User: The target is a thioesterase domain-containing protein from Corynebacterium: MKFDHLIQKAADAPLTTDELEEFNALNTGFDAALSIRYTHISASGTRAQIHVTDTHLQPMGLVHGGVFTAIAESVGSVAGCCAAGGPVVGVNNNTDFIRSVGAGVIEAEATPIHLGRSTQVWEVHLNHRGNIVARTTLRTLVLDRELGDSG

The starting binder is a nanobody: QVQLVESGGALVQPGGSLRLSCAASGFTFSDYAMRWYRQAPGKEREWVATISRSGSGTAYEDSVKGRFTISRDDARNTVYLQMNSLKPEDTAVYYCAKHNIDYDTNTVYSSWGQGTQVTVSS

Here is the predicted structure of the unmutated complex.
């Protein structure tokens, strides 16, 4: 809803720097709590970063696995909305945790595996210092109607 | 070949109404969301409204909410834009658009119509 104009622009061409700043400024809820920052938004894929802070860590001082799952869900779902030109909802998020992270920047990139009429499959790679640390397969469902802020 | 043909643009006074139509061919119309864009002189083309493939979901740019209504008629392969309470700021060439996916390359691109001129002037 509040991102509608940016999603529709991204369906046509990648967001510009100013449009990315607007998108990130509108970030709320769980994405905002995790300090997810989008660095590229287009119908062909998205990229985002999390700068690791104490709020991202599990009790033993490593990034919580749920952080990887959450950024993958977000970057894949935004890419899905842009590719569909409308809302999508997540159906399945399967994330493999490959290496632990204790500090620094996690970079996520969503690329399409399959863009169907109703079903999309996105691959999200999560990298830290040039190494893959998690990998996600995200399946989304393209909605035929607007749902409020769900999705 | 995808073809989109807009019609219904005219000169109207502020506060007036127009209904734009877009006749579509060359694809299975009911499988796709349809969109209206506009381009004012000297400006970039901007998104106006979207209607989902089923017709149950709509979205609008903030400046047209409550004044414009997008609808579709799948039996006629046509998408409409009803424009009420028109303002001089609505003056633009209006385009309908179809979002395409090339499944072999996972590439997204748009098909456009030729546009129809809407002029809102005293």
């Amino acid at each position: 809803m509040k991102f509608d104009h940016l999603i529709q622009k991204a369906a046509d061409a990648p967001l510009t720097t100013d449009e990315l700043e607007e998108f990130n400024a509108l970030n709320t809820g769980f994405d905002a709590a995790l300090s997810i920052r989008y660095t590229h938004i287009s119908a062909s894929g998205t990229r985002a970063q999390i700068h690791v802070t104490d709020t991202h860590l599990q009790p033993m001082g490593l990034v919580h696995g749920g952080v990887f799952t959450a950024i993958a869900e977000s970057v894949g779902s935004v890419a899905g909305c842009c590719a569909a030109g409308g809302p999508v909802v997540g159906v399945n998020n399967n994330t493999d945790f490959i290496r632990s992270v204790g500090a620094g920047v996690i970079e996520a990139e969503a690329t399409p595996i399959h863009l169907g009429r109703s079903t999309q499959v996105w691959e999200v790679h999560l990298n830290h210092r040039g190494n893959i640390v998690a990998r996600t397969t995200l399946r989304t469902l393209v909605l035929d109607r607007e749902l409020g802020d769900s999705g | 070949q995808v073809q989109l043909v807009e019609s219904g643009g005219a000169l109207v006074q502020p506060g007036g109404s127009l209904r734009l139509s877009c006749a579509a061919s060359g694809f299975t119309f009911s499988d796709y969301a349809m969109r209206w864009y506009r381009q004012a002189p000297g400006k970039e083309r901007e998104w106006v409204a979207t209607i989902s493939r089923s017709g149950s979901g709509t979205a609008y740019e903030d400046s047209v909410k409550g004044r414009f209504t997008i609808s579709r008629d799948d039996a006629r392969n046509t998408v409409y834009l009803q424009m009420n309470s028109l303002k001089p700021e609505d003056t633009a060439v209006y385009y309908c658009a179809k979002h395409n996916i090339d499944y072999d390359t996972n590439t997204v691109y748009s098909s456009w119509g030729q546009g129809t001129q809407v002029t809102v002037s005293s």

Where on the target is the site?

Model: It spans helical residues from D4 to D12, the loop residue A43, the stretch C82 to P87, and the strand-and-loop segments P112 to R117 and V142 to E146. Numbering is sequential along each chain, with no antibody scheme. All structures and outcomes here are computed, and none is confirmed by experiment.

User: The first step is Y103L, in the binder's CDR3. How would you describe its impact on binding?

Model: The starting binder has no reliable placement on the target, so Y103 has no known partners. The impact is most likely negative. The leucine variant cannot be placed either, so contacts offer no explanation. The start remains the running best.

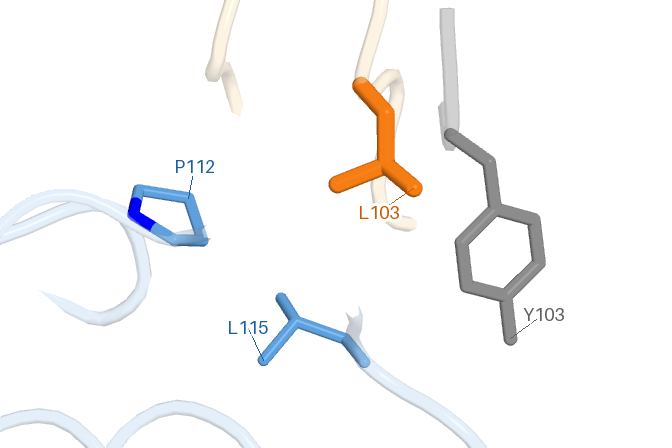
Y103L near target P112 and L115, with the old binder laid onto the new pose, the old side chain gray, the new one orange and target residues blue. Only one of the repeated predictions is pictured each time, with dashes for its possible hydrogen bonds; some don't hold up in repeat predictions, and the text doesn't count them.

User: How would binding shift if the binder took on H99F, also in CDR3?

Model: The partners of H99 are equally unknown. Binding would likely weaken, so the substitution is dropped. The pose stays uncertain with phenylalanine, leaving the cause open.

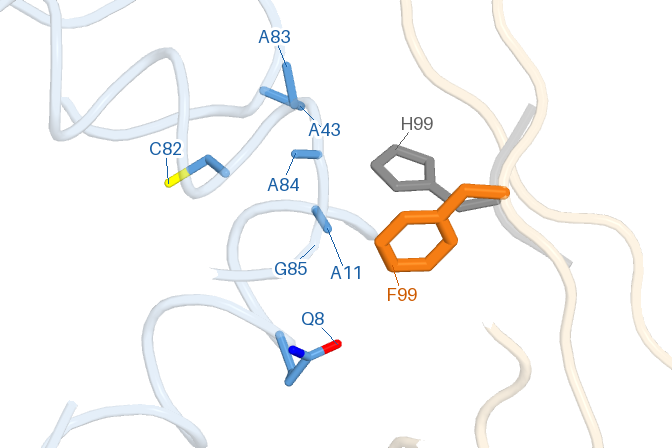
H99F with target Q8, A11, A43 and C82 to G85.

User: Is D31G, in CDR1, an upgrade over the running best?

Model: D31 has no contacts that can be trusted in the starting design. The prediction is a sideways move. Glycine only grazes target R117, and the binder keeps D31.

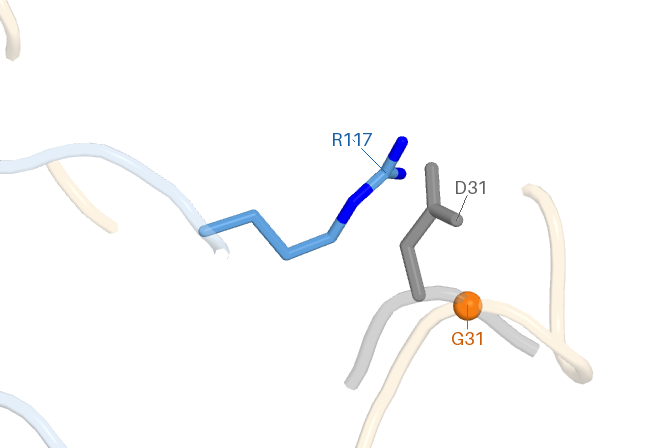
D31G beside target R117.

User: Back at binder H99, with its partners still undefined, what is the impact of H99L?

Model: Positive, most likely. Leucine rests against target A11. In this background, a nonpolar side chain smaller than phenylalanine may fit the alanine-rich surface more easily. The running best now carries L99.

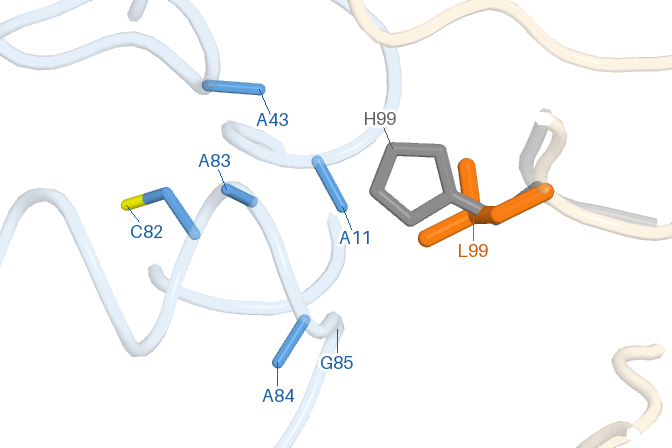
H99L with target A11, A43 and C82 to G85.

User: A33 in CDR1 makes no consistent contact with the target. How would binding shift with A33I?

Model: It would probably strengthen. Isoleucine reaches target G85, where the lack of a side chain plausibly leaves room for a larger nonpolar partner. Binder R53 also gains a hydrogen bond to the backbone of target R117. I33 is carried forward.

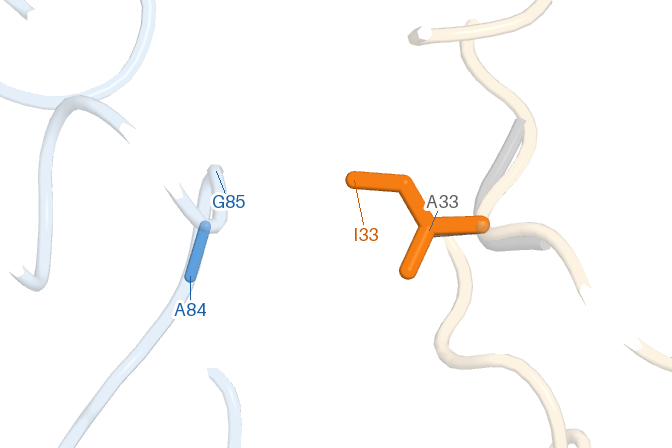
A33I beside target A84 and G85.

User: S56 in CDR2 hydrogen-bonds to the backbone of target D144. Is S56Q an upgrade?

Model: No, it is predicted to do about as well. Glutamine finds no lasting partner, which suggests that the serine's hydrogen bond contributes little. The running best keeps S56.

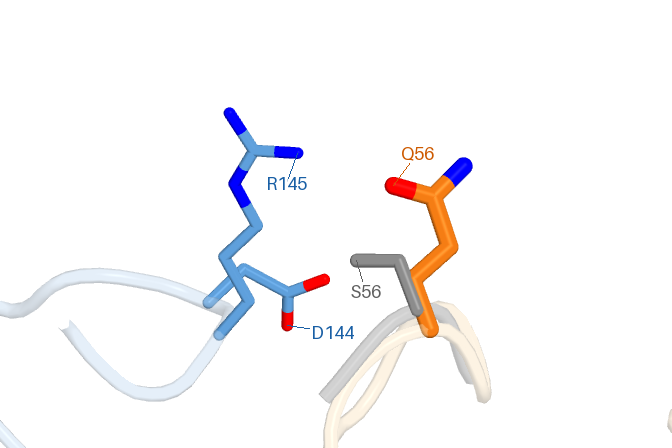
S56Q near target D144 and R145.

User: In CDR2, G57 brushes target D144 and R145, and A59 just reaches target D4. How would you describe the impact of G57L and A59Y together?

Model: Most likely positive. L57 lies against target P87, D144, R145 and E146, while Y59 meets target D4 and P87. Binder S54 adds a hydrogen bond to the backbone of target D144. The larger side chains probably fill space that glycine and alanine leave empty, with the proline ring offering a nonpolar surface. This step cannot divide the credit, and both join the running best.

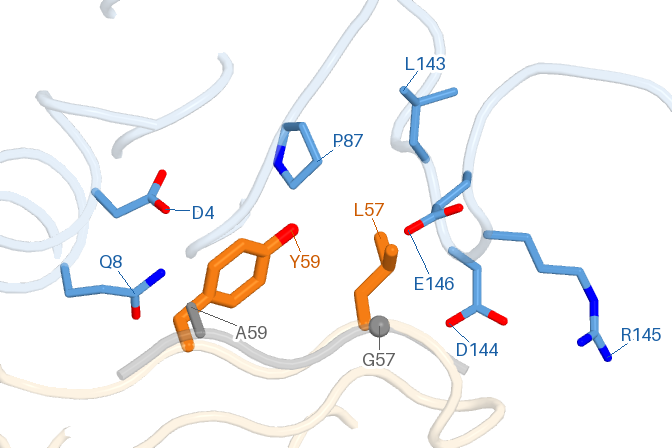
G57L and A59Y with target D4, Q8, P87 and L143 to E146.

User: N106 in CDR3 sits against target P112, H114 and L115, and hydrogen-bonds to the backbone of I113 and L115. What would N106V do to binding?

Model: It would likely weaken it greatly, and the binder can no longer be placed with confidence. An asparagine amide can both donate and accept hydrogen bonds, which suits the exposed backbone of a strand. Valine's side chain does neither, so the substitution probably removes an anchor. N106 stays.

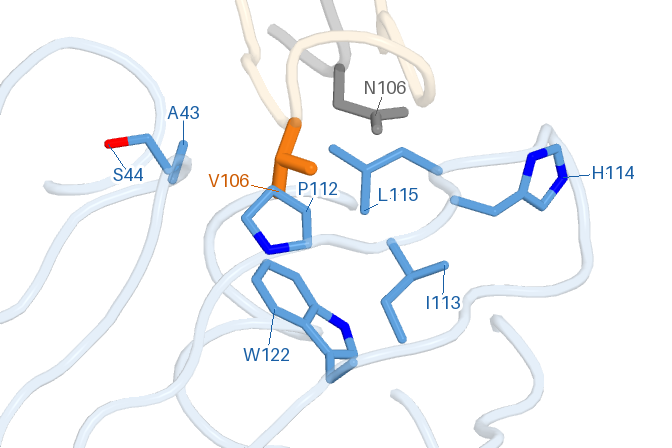
N106V, with the variant laid onto the earlier design's pose, near target A43, S44, P112 to L115 and W122.

User: Binder S56 still bonds to the backbone of target D144, and binder L99 now only skims target A83, A84 and G85. Is S56E with L99T an upgrade over the running best?

Model: Yes, it's a predicted upgrade. E56 lies along target R145, while T99 has no stable contact. Binder I33 loses its contact with target G85, and binder R35 loses its hydrogen bond to the backbone of target Q8 and its salt bridge with D12. A negative charge beside the target's arginine may outweigh those losses, but neither substitution is tested alone. Both are kept.

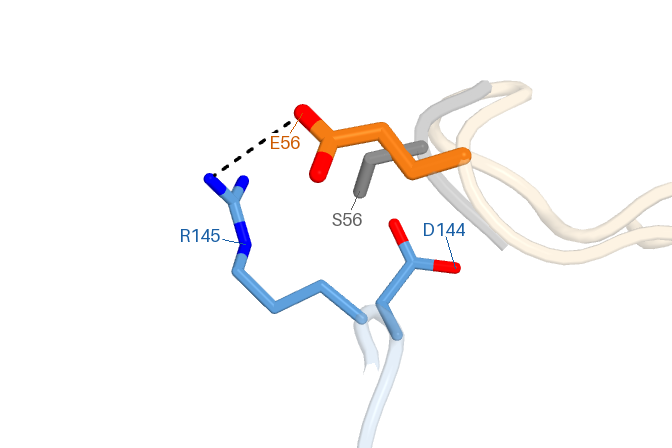
S56E beside target D144 and R145.

User: R53 in CDR2 hydrogen-bonds to the backbone of target R117, close to that residue's own positive charge, and its backbone bonds to target D144. What is the impact of R53Y?

Model: Strongly negative, most likely. Tyrosine keeps the backbone bond to target D144 and leans on D144 and R145, but the bond to R117 disappears, and binder L57 loses contact with target R145. The arginine's long reach to the target backbone seems worth more than relief from charge repulsion. R53 stays.

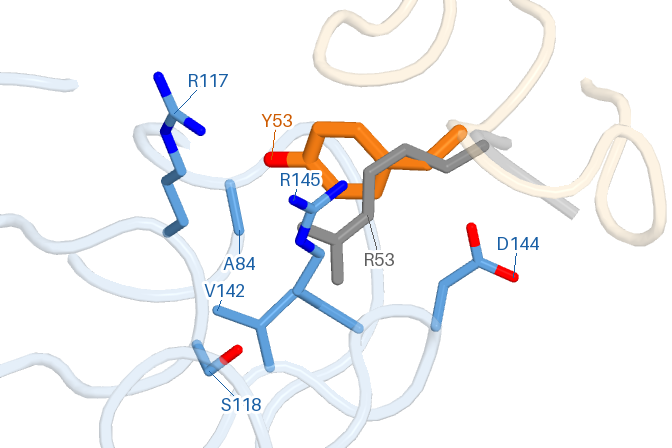
R53Y with target A84, R117, S118, V142, D144 and R145.

User: Binder T99 has no regular partner on the target. How would binding shift with T99H?

Model: It would probably strengthen. Histidine hydrogen-bonds to the backbone of target A83 and rests on A84. Binder I33 regains target G85, and binder N106 picks up packing against target H114. A polar ring may suit this helix end, where backbone carbonyls tend to be exposed.

The running best thus returns to the starting H99. Since leucine outranks it in the starting background, its advantage probably depends on the other substitutions settling the pose.

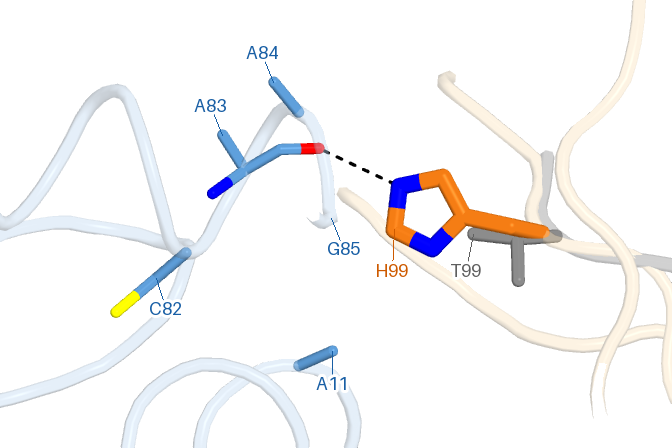
T99H with target A11 and C82 to G85.

User: R35 in CDR1 hydrogen-bonds to target Q8. Binder N106 still bonds to the backbone of target I113 and L115 and contacts P112, H114 and L115. Is R35H with N106I an upgrade?

Model: No, it's expected to be a large downgrade, with no dependable pose. Isoleucine, like valine, lacks the amide that pairs with the target strand, which could be explanation enough. The shorter histidine might also miss target Q8, but its share cannot be separated. Neither is kept.

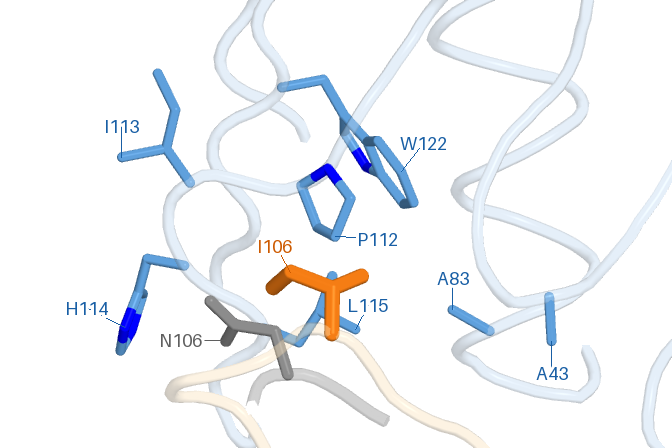
N106I, with the variant laid onto the earlier design's pose, near target A43, A83, P112 to L115 and W122.

User: Binder Y59 now rests on target D4 and Q8, and binder Y103 on target L115 and G116. How would you describe the impact of Y59Q with Y103Q?

Model: Very negative, most likely. Q59 hydrogen-bonds to target D4 and Q8, while Q103 only brushes target H114 to R117. Binder S52 gains a bond to the backbone of target D144, and binder R53 settles against target R117. However, binder L57 leaves target P87, and the framework's W47 and E61 lose their packing and salt bridge, respectively, with target K9. Flexible amides apparently cannot replace the broad rings, though the blame may fall on either position. Both tyrosines stay.

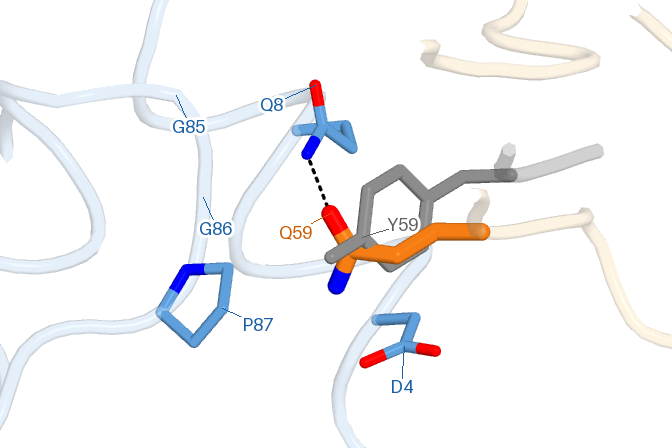
Y59Q with target D4, Q8 and G85 to P87.

User: I101 in CDR3 sits against target L115. How would binding shift with I101M?

Model: It would likely weaken. Methionine touches target A83, A84, L115 and R117. Binder R35 gains a bond to the backbone of target Q8, binder R53 a salt bridge with target D144, and binder Y103 contact with target H114. Yet binder H99 loses its packing on target A84, and binder W47 and E61 let go of target K9. The longer chain may crowd H99 and tilt the binder. The running best keeps I101.

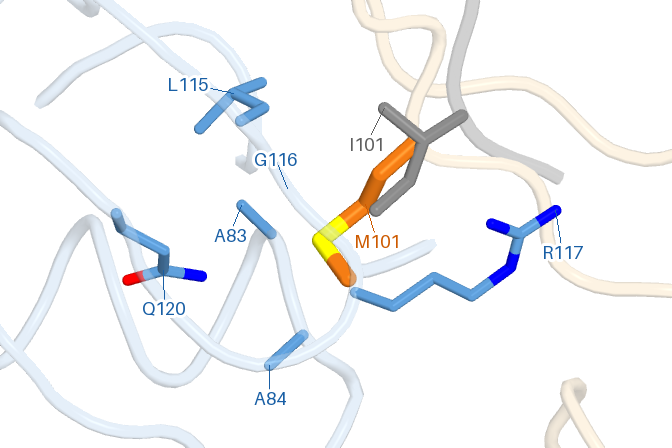
I101M with target A83, A84, L115 to R117 and Q120.

User: Binder D31 now lies against target R117 and forms a salt bridge with it. Is D31E an upgrade?

Model: No, it's modelled as a sideways move. Glutamate keeps that salt bridge, although the one between binder E61 and target K9 is lost. The flexible arginine can probably meet either acid. D31 stays.

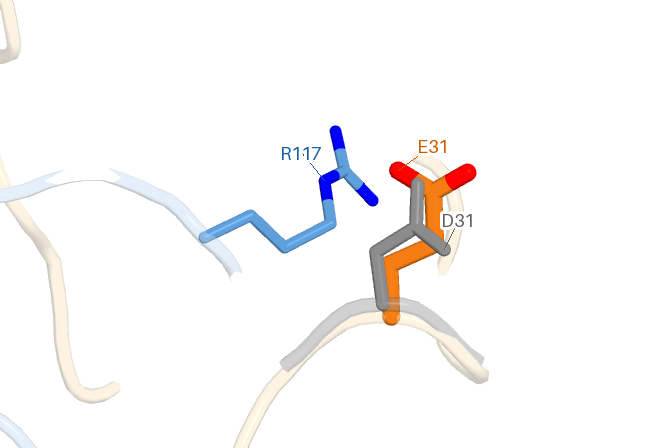
D31E beside target R117.

User: With binder Y59 still against target D4 and Q8, what is the impact of Y59A?

Model: Sharply negative, most likely. Alanine scarcely reaches target D4, and binder W47 and E61 again lose target K9. This isolates position 59 and suggests that its ring helps seat the neighbouring framework against the target helix. Y59 is retained.

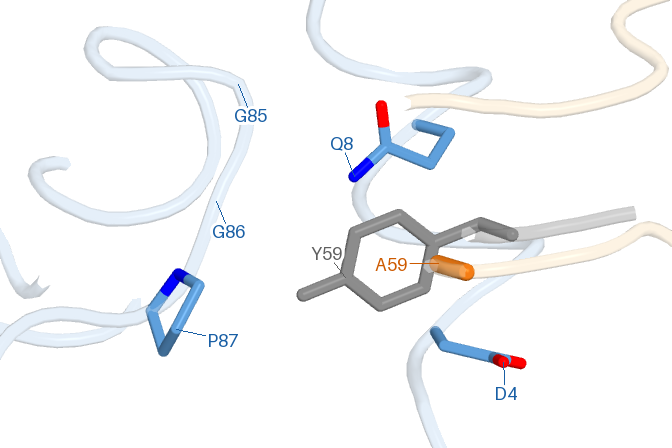
Y59A with target D4, Q8 and G85 to P87.

User: Which design is best overall?

Model: The one reached with T99H, which differs from the start by A33I, S56E, G57L and A59Y. It is predicted to bind far better than the start and has a confidently modelled interface.

Its sequence is: QVQLVESGGALVQPGGSLRLSCAASGFTFSDYIMRWYRQAPGKEREWVATISRSGELTYYEDSVKGRFTISRDDARNTVYLQMNSLKPEDTAVYYCAKHNIDYDTNTVYSSWGQGTQVTVSS

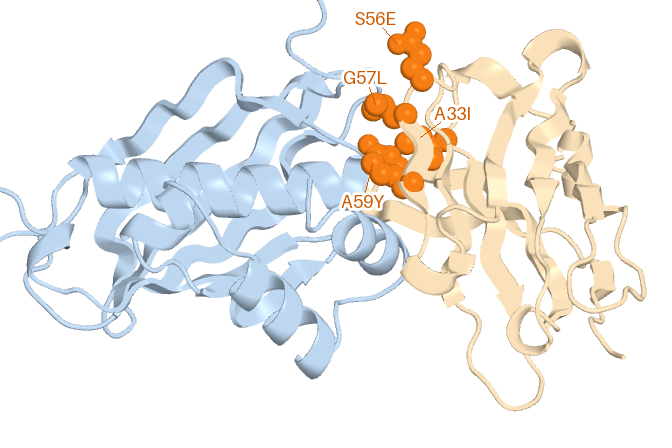
The whole final complex, with the target pale blue, the binder pale orange and the side chains that differ from the start as orange spheres.

User: What does this target want from a binder?

Model: The predictions favor side chains that hydrogen-bond to its backbone: asparagine at binder position 106 for target I113 and L115, arginine at 53 for target R117 and, in the settled pose, histidine at 99 for target A83.

Around these they favor well-fitted bulk: tyrosine at binder position 59 against target D4 and Q8, isoleucine at 33 over target G85, and isoleucine at 101 and tyrosine at 103 against target L115. Binder L57 near target P87 and binder E56, which forms a salt bridge with target R145 in the final complex, also fit, though each is supported only as part of a pair. Either acid at binder position 31 suits target R117.

They disfavor branched nonpolar residues at binder position 106, tyrosine at 53, methionine at 101 and loss of the ring at 59 or 103. They also warn against gaining local contacts at the cost of the framework's hold on target K9 through both W47 and E61.